Client: The target is the NETI motif-containing protein from Bacillaceae.

Target sequence: MFPVTIRRQRKYEAEQAIRDLEARGFELIYPLTELEHDGKEFKRDSYNRKIFVQNTHSSCWIAKLRKVD

Starting minibinder: SIAELAARLRRLQRQQDQLNQELDKMEKLLDQIGQFDEAAEPQPPQQPQPPSGPATTITLIIQLIRLDKQNEQLEREHVDAIEEYEKAKREQLR

Predicted complex (target, then binder):
Amino acid sequence: MFPVTIRRQRKYEAEQAIRDLEARGFELIYPLTELEHDGKEFKRDSYNRKIFVQNTHSSCWIAKLRKVD
Amino acid sequence: SIAELAARLRRLQRQQDQLNQELDKMEKLLDQIGQFDEAAEPQPPQQPQPPSGPATTITLIIQLIRLDKQNEQLEREHVDAIEEYEKAKREQLR
Repeated sequence: MFPVTIRRQRKYEAEQAIRDLEARGFELIYPLTELEHDGKEFKRDSYNRKIFVQNTHSSCWIAKLRKVD
Repeated sequence: SIAELAARLRRLQRQQDQLNQELDKMEKLLDQIGQFDEAAEPQPPQQPQPPSGPATTITLIIQLIRLDKQNEQLEREHVDAIEEYEKAKREQLR
């Protein structure tokens, strides 16, 4: 009927929100899915030269649920 | 009324969609700031260097935290409204 979207930065936080809603009579209609963003991090040294630091990874976890009835 | 509750749910759903889009934009902007700062076109300073780096990143992180908190509150309001709608609908059928 009317879905609600859960969005969290960490998987375990999204899983907890899903369990809380399932206890309130909601059911999962869109599986918990990771949306990923990958990039590269750079910094500048004391001579203003660009230095690669690491690959970066950012994500969020999204699920949709609806009230069962 | 059930119609008023349904209209409220549609508004909350739109608000949630908008807030999620803003969160996506902020996360992408944070990634781009890192890449932009390191990949910026080398130009001799013909004008004052625009501010960039940690201060700008910190500001955007604070905004992201605020949007995350707003999203969690909106999620709670949306869930409560769904429950209210379903309760009203069950009462109508009795």

Consultant: All the structures and binding effects discussed here are computed, and none is measured.

Client: What does L9W do to the binder?

Consultant: The mutant is predicted to bind more weakly, so the starting design remains the parent. L9, in the first helix, packs against target F2, whereas tryptophan lies against target M1 instead. Binder I82 and Y85 also lose F2, suggesting that the larger ring disrupts the hydrophobic cluster around it.

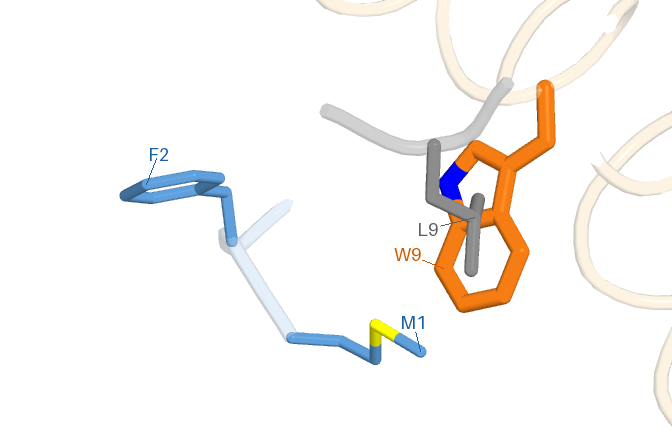
L9W beside target M1 and F2, with the old side chain gray, the new one orange and target residues blue. Here and below, any dashes link polar atoms that lie close in one sampled model; a bond that most other predictions lack is treated as absent in the text.

Client: What about Q16R+L23I, both in the first helix?

Consultant: Predicted binding is weaker, and the parent stays. Arginine keeps glutamine's hydrogen bond to the backbone of target T5 but loses the packing against that residue. Isoleucine only grazes target R7, which leucine rests against. Either loss could be responsible.

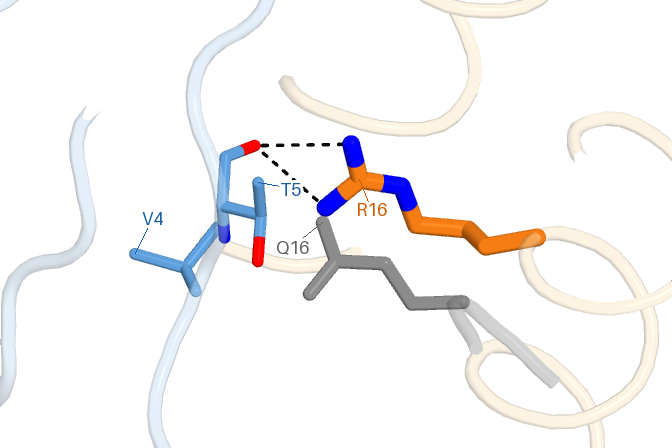
Q16R with target V4 and T5.

Client: And N20H?

Consultant: This mutant is predicted to bind more tightly and becomes the parent. Asparagine, in the first helix, hardly reaches target T5 and R7, while histidine packs against both, probably because its ring fills the space better. Elsewhere, binder A6 meets target F2, binder D31 meets target S58, and binder N71 gains a hydrogen bond to the backbone of target R7.

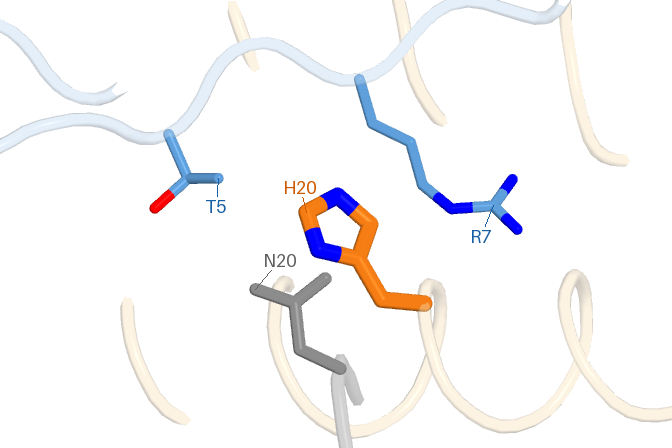
N20H with target T5 and R7.

Client: How does L64M+E75R fare in the second helix?

Consultant: It is predicted to bind far more weakly and is dropped. E75 packs against target I6, hydrogen-bonds to the backbone of target R7 and forms a salt bridge with target R8. Arginine retains only the packing and brings positive charge toward R8. That is the likelier cause, since L64 merely brushes target Q9 and methionine makes no lasting contact, but the edits are not separated.

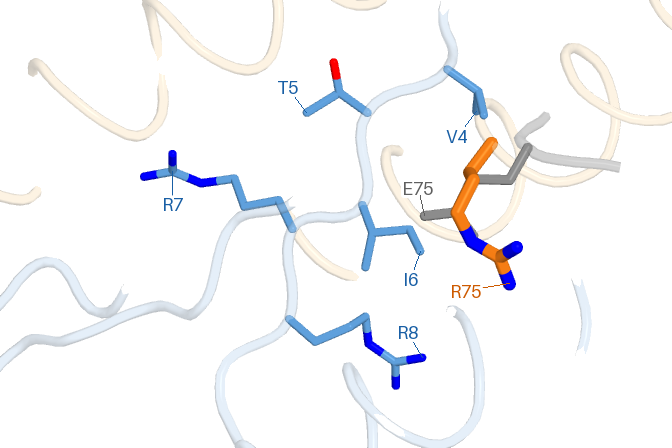
E75R with target V4, T5, I6, R7 and R8.

Client: What happens with V79E?

Consultant: Predicted binding is much weaker, so valine stays. From the second helix, it sits in a hydrophobic patch formed by target V4, L21 and F26. Glutamate keeps V4 and L21 and gains a salt bridge with target R24, but loses F26. The new ion pair apparently cannot repay the cost of putting a charge in that patch.

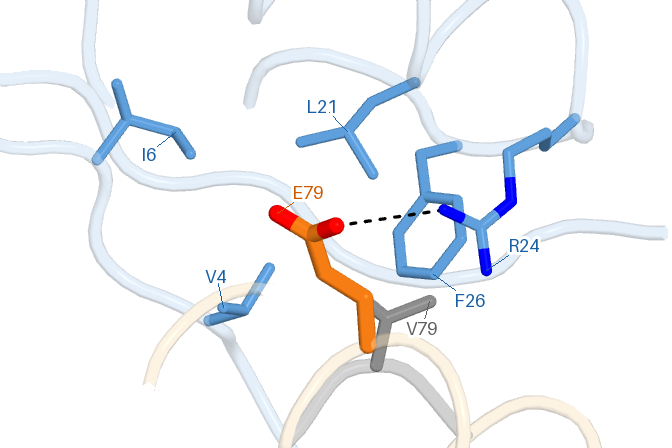
V79E with target V4, I6, L21, R24 and F26.

Client: And N71F, also in the second helix?

Consultant: The mutant is predicted to bind far more weakly and is discarded. Phenylalanine packs against target T5 and R7, but its side chain cannot replace asparagine's hydrogen bond to the R7 backbone. The binder shifts, gaining a salt bridge from its D68 to R7 while its H20 loses T5. A small polar group seems to suit this spot better than a large ring.

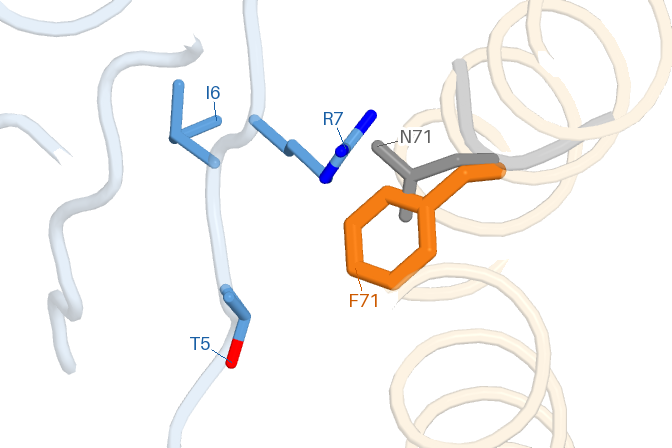
N71F with target T5, I6 and R7, the old binder superimposed on the new pose.

Client: What does E75P do?

Consultant: Much weaker binding is predicted, with no reliable placement on the target, so the parent stands. Proline removes the carboxylate that pairs with target R8 and can also kink the helix. Either effect might explain the result.

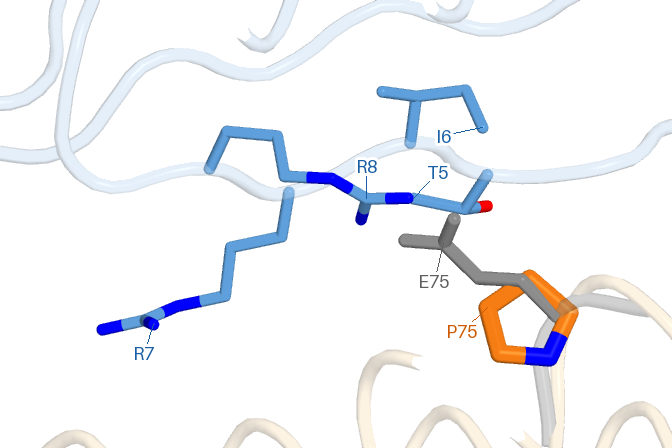
E75P with target T5, I6, R7 and R8.

Client: What about E38D, in the binder's loop?

Consultant: Predicted binding is essentially unchanged, and the edit is not kept. Glutamate has no stable contact in the parent. Aspartate packs against target F42 and makes a hydrogen bond, involving backbone, with target K50, while binder D31 loses target S58. These loop contacts seem to bring little net benefit.

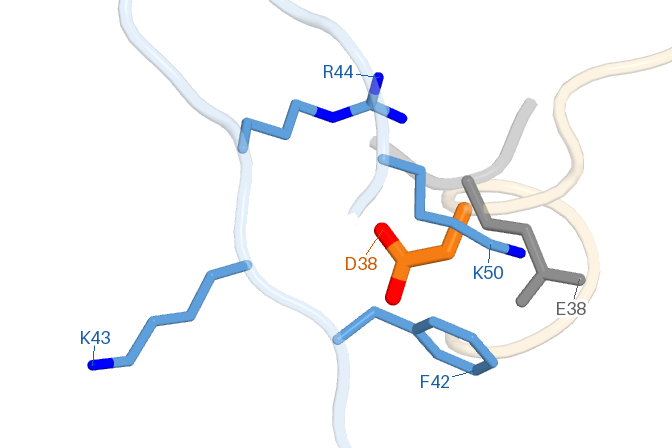
E38D with target F42, K43, R44 and K50.

Client: And E27T, in the first helix?

Consultant: It is predicted to bind about as tightly as the parent, which stays. Glutamate forms a salt bridge with target R7 and a hydrogen bond with target Q9, whereas threonine only skims target Q9 and S58. Those bonds look dispensable, perhaps because binder D24 also pairs with R7.

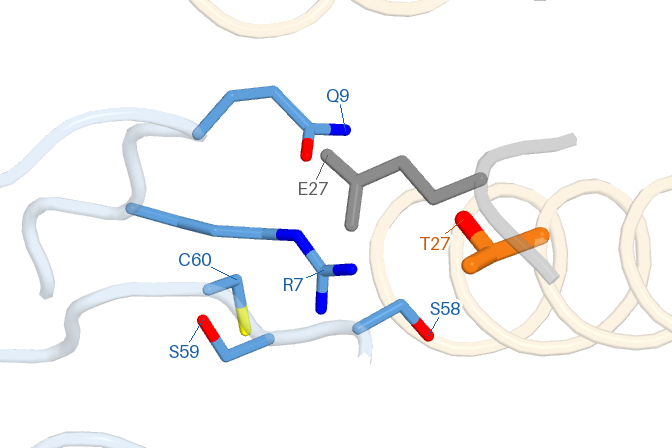
E27T with target R7, Q9, S58, S59 and C60.

Client: How does Q32D+Q35R+E75I+V79Y turn out?

Consultant: This mutant is predicted to bind far more weakly, its position on the target is uncertain, and it is set aside. In the parent, Q32 and Q35 make little or no contact. Isoleucine cannot supply the polar bonds of E75, and tyrosine may crowd the patch that holds V79. Both are plausible causes, but no single edit can be blamed.

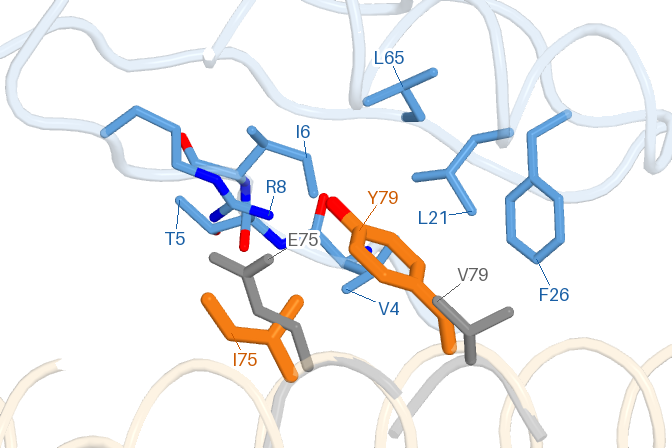
E75I and V79Y with target V4, I6, R8, L21 and F26, the mutant superimposed on the parent's pose.

Client: What about E4A+E86H?

Consultant: The pair is predicted to bind more tightly, giving a new parent with a shifted pose. Binder position 4 has no lasting target contact before or after. In the second helix, E86 packs against target K67; histidine keeps that contact and adds packing and a hydrogen bond with target D69. Removing an acid near D69 may also ease repulsion, though a contribution from E4A cannot be excluded.

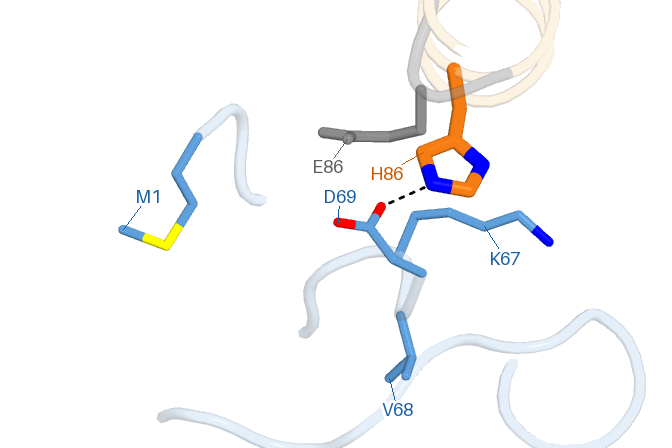
E86H with target M1, K67, V68 and D69.

Client: And A3P?

Consultant: No real change in binding is predicted, so alanine stays. Neither residue holds a contact with the target, and proline is often tolerated this near the start of a helix.

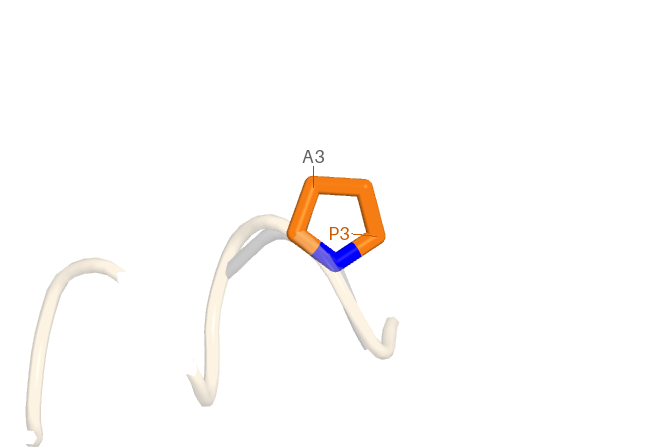
A3P, the old binder superimposed on the new pose, with no target residue near enough to show.

Client: What does A6E+E27H+Q35A+H78Y do?

Consultant: Tighter binding is predicted, and all these edits pass into the new parent. In the second helix, H78 packs only against target V4. Tyrosine spans target F2, P3 and V4 and hydrogen-bonds to the P3 backbone. Binder R10 also gains F2, while binder I82 loses V4. Position 6 still only grazes F2, position 35 stays out of contact, and H27 gives up the salt bridge with target R7. The tyrosine is the likeliest source of the gain, although it is not tested alone.

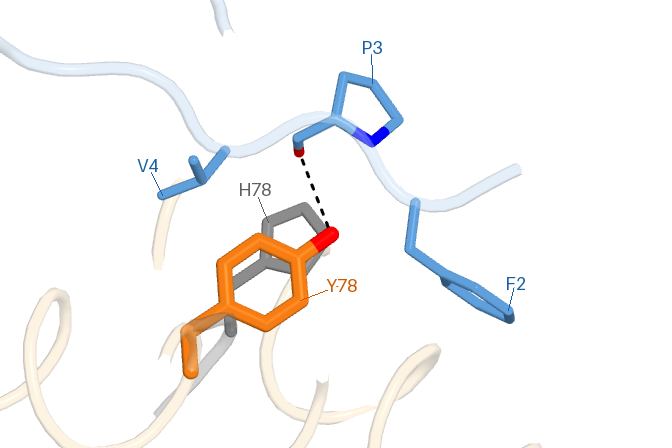
H78Y with target F2, P3 and V4.

Client: How about L23M+D31V, in the first helix?

Consultant: Predicted binding stays about level, and neither edit is kept. Methionine packs against target R7 as leucine does. Aspartate barely reaches target S58, whereas valine contacts target H37, D38, G39, H57 and S58, with backbone hydrogen bonds to target K40 and T56. The contacts do not explain why this larger footprint brings no gain.

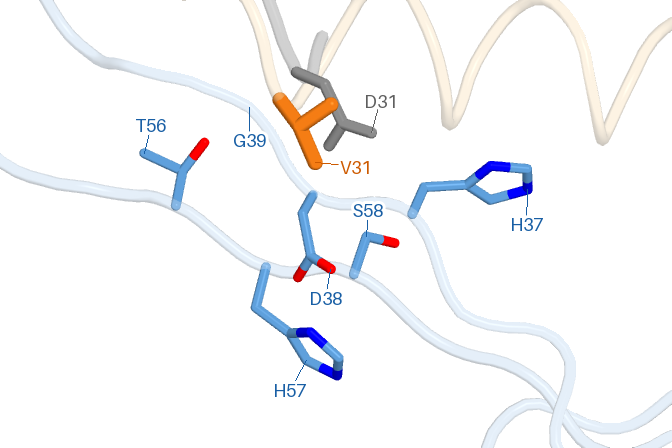
D31V with target H37, D38, G39, T56, H57 and S58, the old binder superimposed on the new pose.

Client: And F36L+N71P?

Consultant: This mutant is predicted to bind more weakly, so the parent holds. Loop position 36 has no persistent target contact with either residue. Proline at 71 loses the hydrogen bond to the backbone of target R7 and may distort the second helix. Binder E72 gains a salt bridge with target R8, but binder Y85 loses target F2. N71P is the stronger suspect, given that N71F loses the same hydrogen bond.

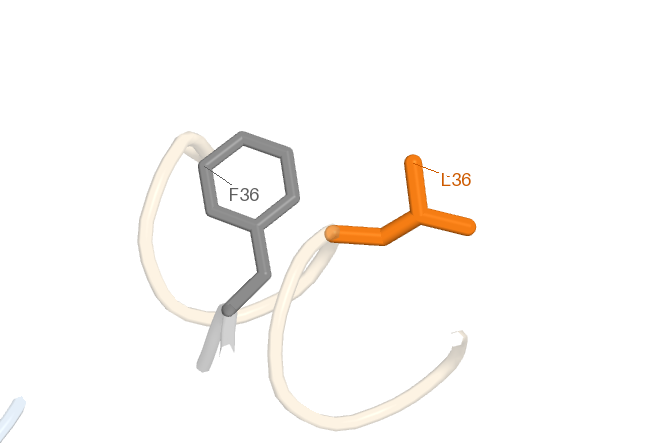
F36L, the old binder superimposed on the new pose, with no target residue near enough to show.

Client: What happens with Q16F?

Consultant: Predicted binding weakens, and glutamine stays. Phenylalanine loses the hydrogen bond to the backbone of target T5 and scarcely contacts that residue. Binder Q13 gains target F2, but binder R10 loses it and binder E75 loses target I6. The ring seems a poor partner for this stretch of target strand.

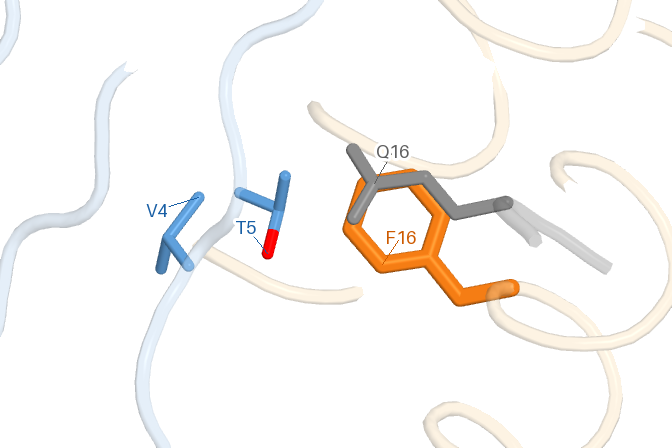
Q16F with target V4 and T5.

Client: What about E6R?

Consultant: The mutant is predicted to bind much like the parent and is not carried forward. Arginine packs against target F2, which glutamate only brushes, and binder H86 packs against target D69. Charge at this end of the first helix appears to matter little.

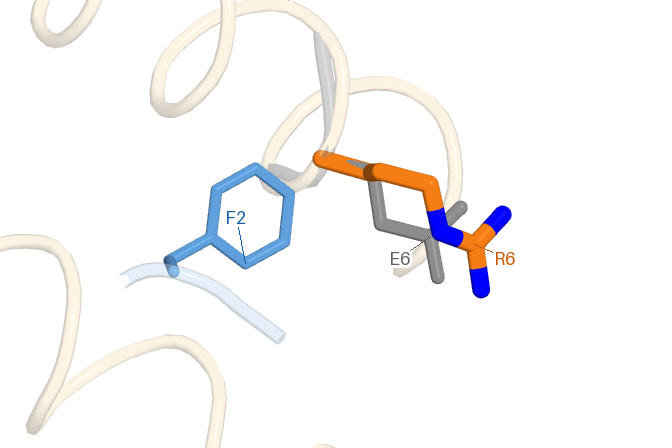
E6R with target F2.

Client: And Q16N+Q32E?

Consultant: It is predicted to bind more weakly, leaving the parent in place. Asparagine has the same amide as glutamine but is a carbon shorter, and it loses both the packing and the hydrogen bond with target T5. Position 32 makes no lasting contact either way, so lost reach is the probable cause. Arginine, phenylalanine and asparagine at 16 all give up close packing against T5.

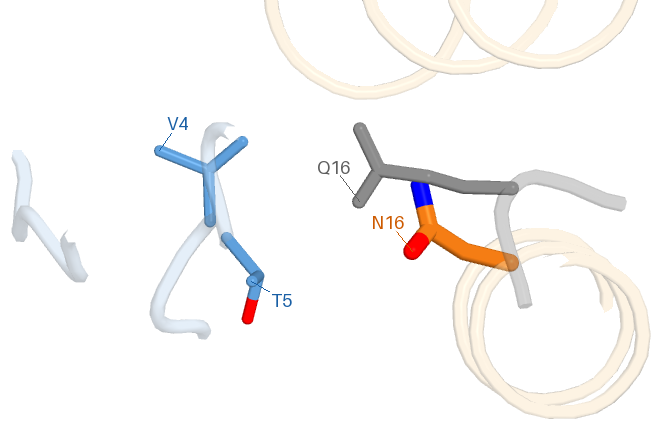
Q16N with target V4 and T5.

Client: What does I65D do?

Consultant: Predicted binding hardly changes, and isoleucine stays. Neither side chain engages the target from this second-helix position, which probably explains why the added charge is tolerated.

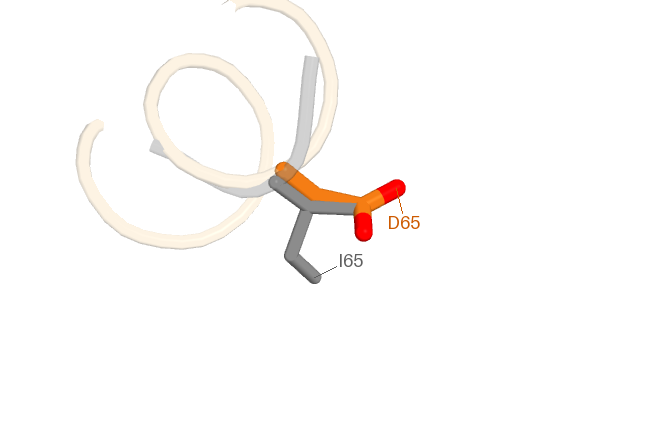
I65D, the old binder superimposed on the new pose, with no target residue near enough to show.

Client: Which design comes out best overall?

Consultant: The one carrying E4A+A6E+N20H+E27H+Q35A+H78Y+E86H. It is predicted to bind far more tightly than the starting design, with a confidently modelled interface.

Final sequence: SIAALEARLRRLQRQQDQLHQELDKMHKLLDQIGAFDEAAEPQPPQQPQPPSGPATTITLIIQLIRLDKQNEQLEREYVDAIEEYHKAKREQLR

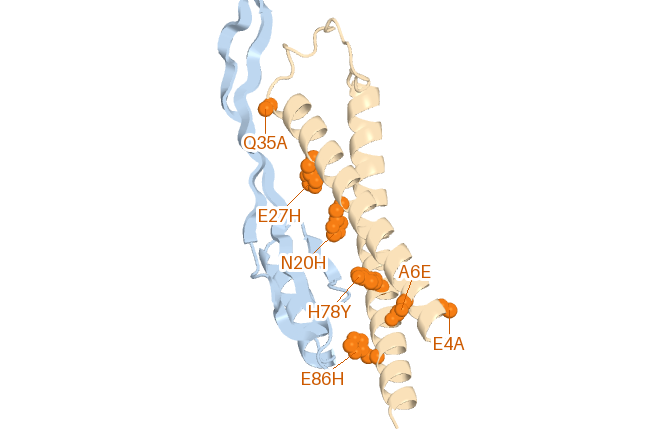
The final complex, with the target pale blue, the binder pale orange and side chains that differ from the start as orange spheres.

Client: So what does this target want from a binder?

Consultant: The predictions favor two helices gripping the target's N-terminal segment, from F2 to R8. Target F2 is surrounded by binder L9, R10, Y78, I82 and Y85, with leucine preferred over tryptophan at 9. Binder position 79 suits a compact hydrophobic side chain against target V4, L21 and F26.

Along the strand, they favor polar side chains with the reach to bond to the target's backbone: binder Q16 to T5, N71 and E75 to R7, and Y78 to P3. Binder H20 adds packing against T5 and R7.

Acids complement the target's arginines, with binder D24 at R7, E75 at R8, and D80 and E83 at R24, though only E75 among these is tested. Near target K67 and D69, histidine appears preferable to glutamate at binder position 86. The histidine's hydrogen bond to D69 does not persist in the final model, so it is less certain than the packing against K67.

The predictions argue against replacing Q16, N71 or E75, putting charge at 79, or placing proline within the contacting stretch of the second helix. Extra contacts from binder positions 31 and 38 bring no clear predicted gain, so the fit around the target's N-terminal strand deserves priority.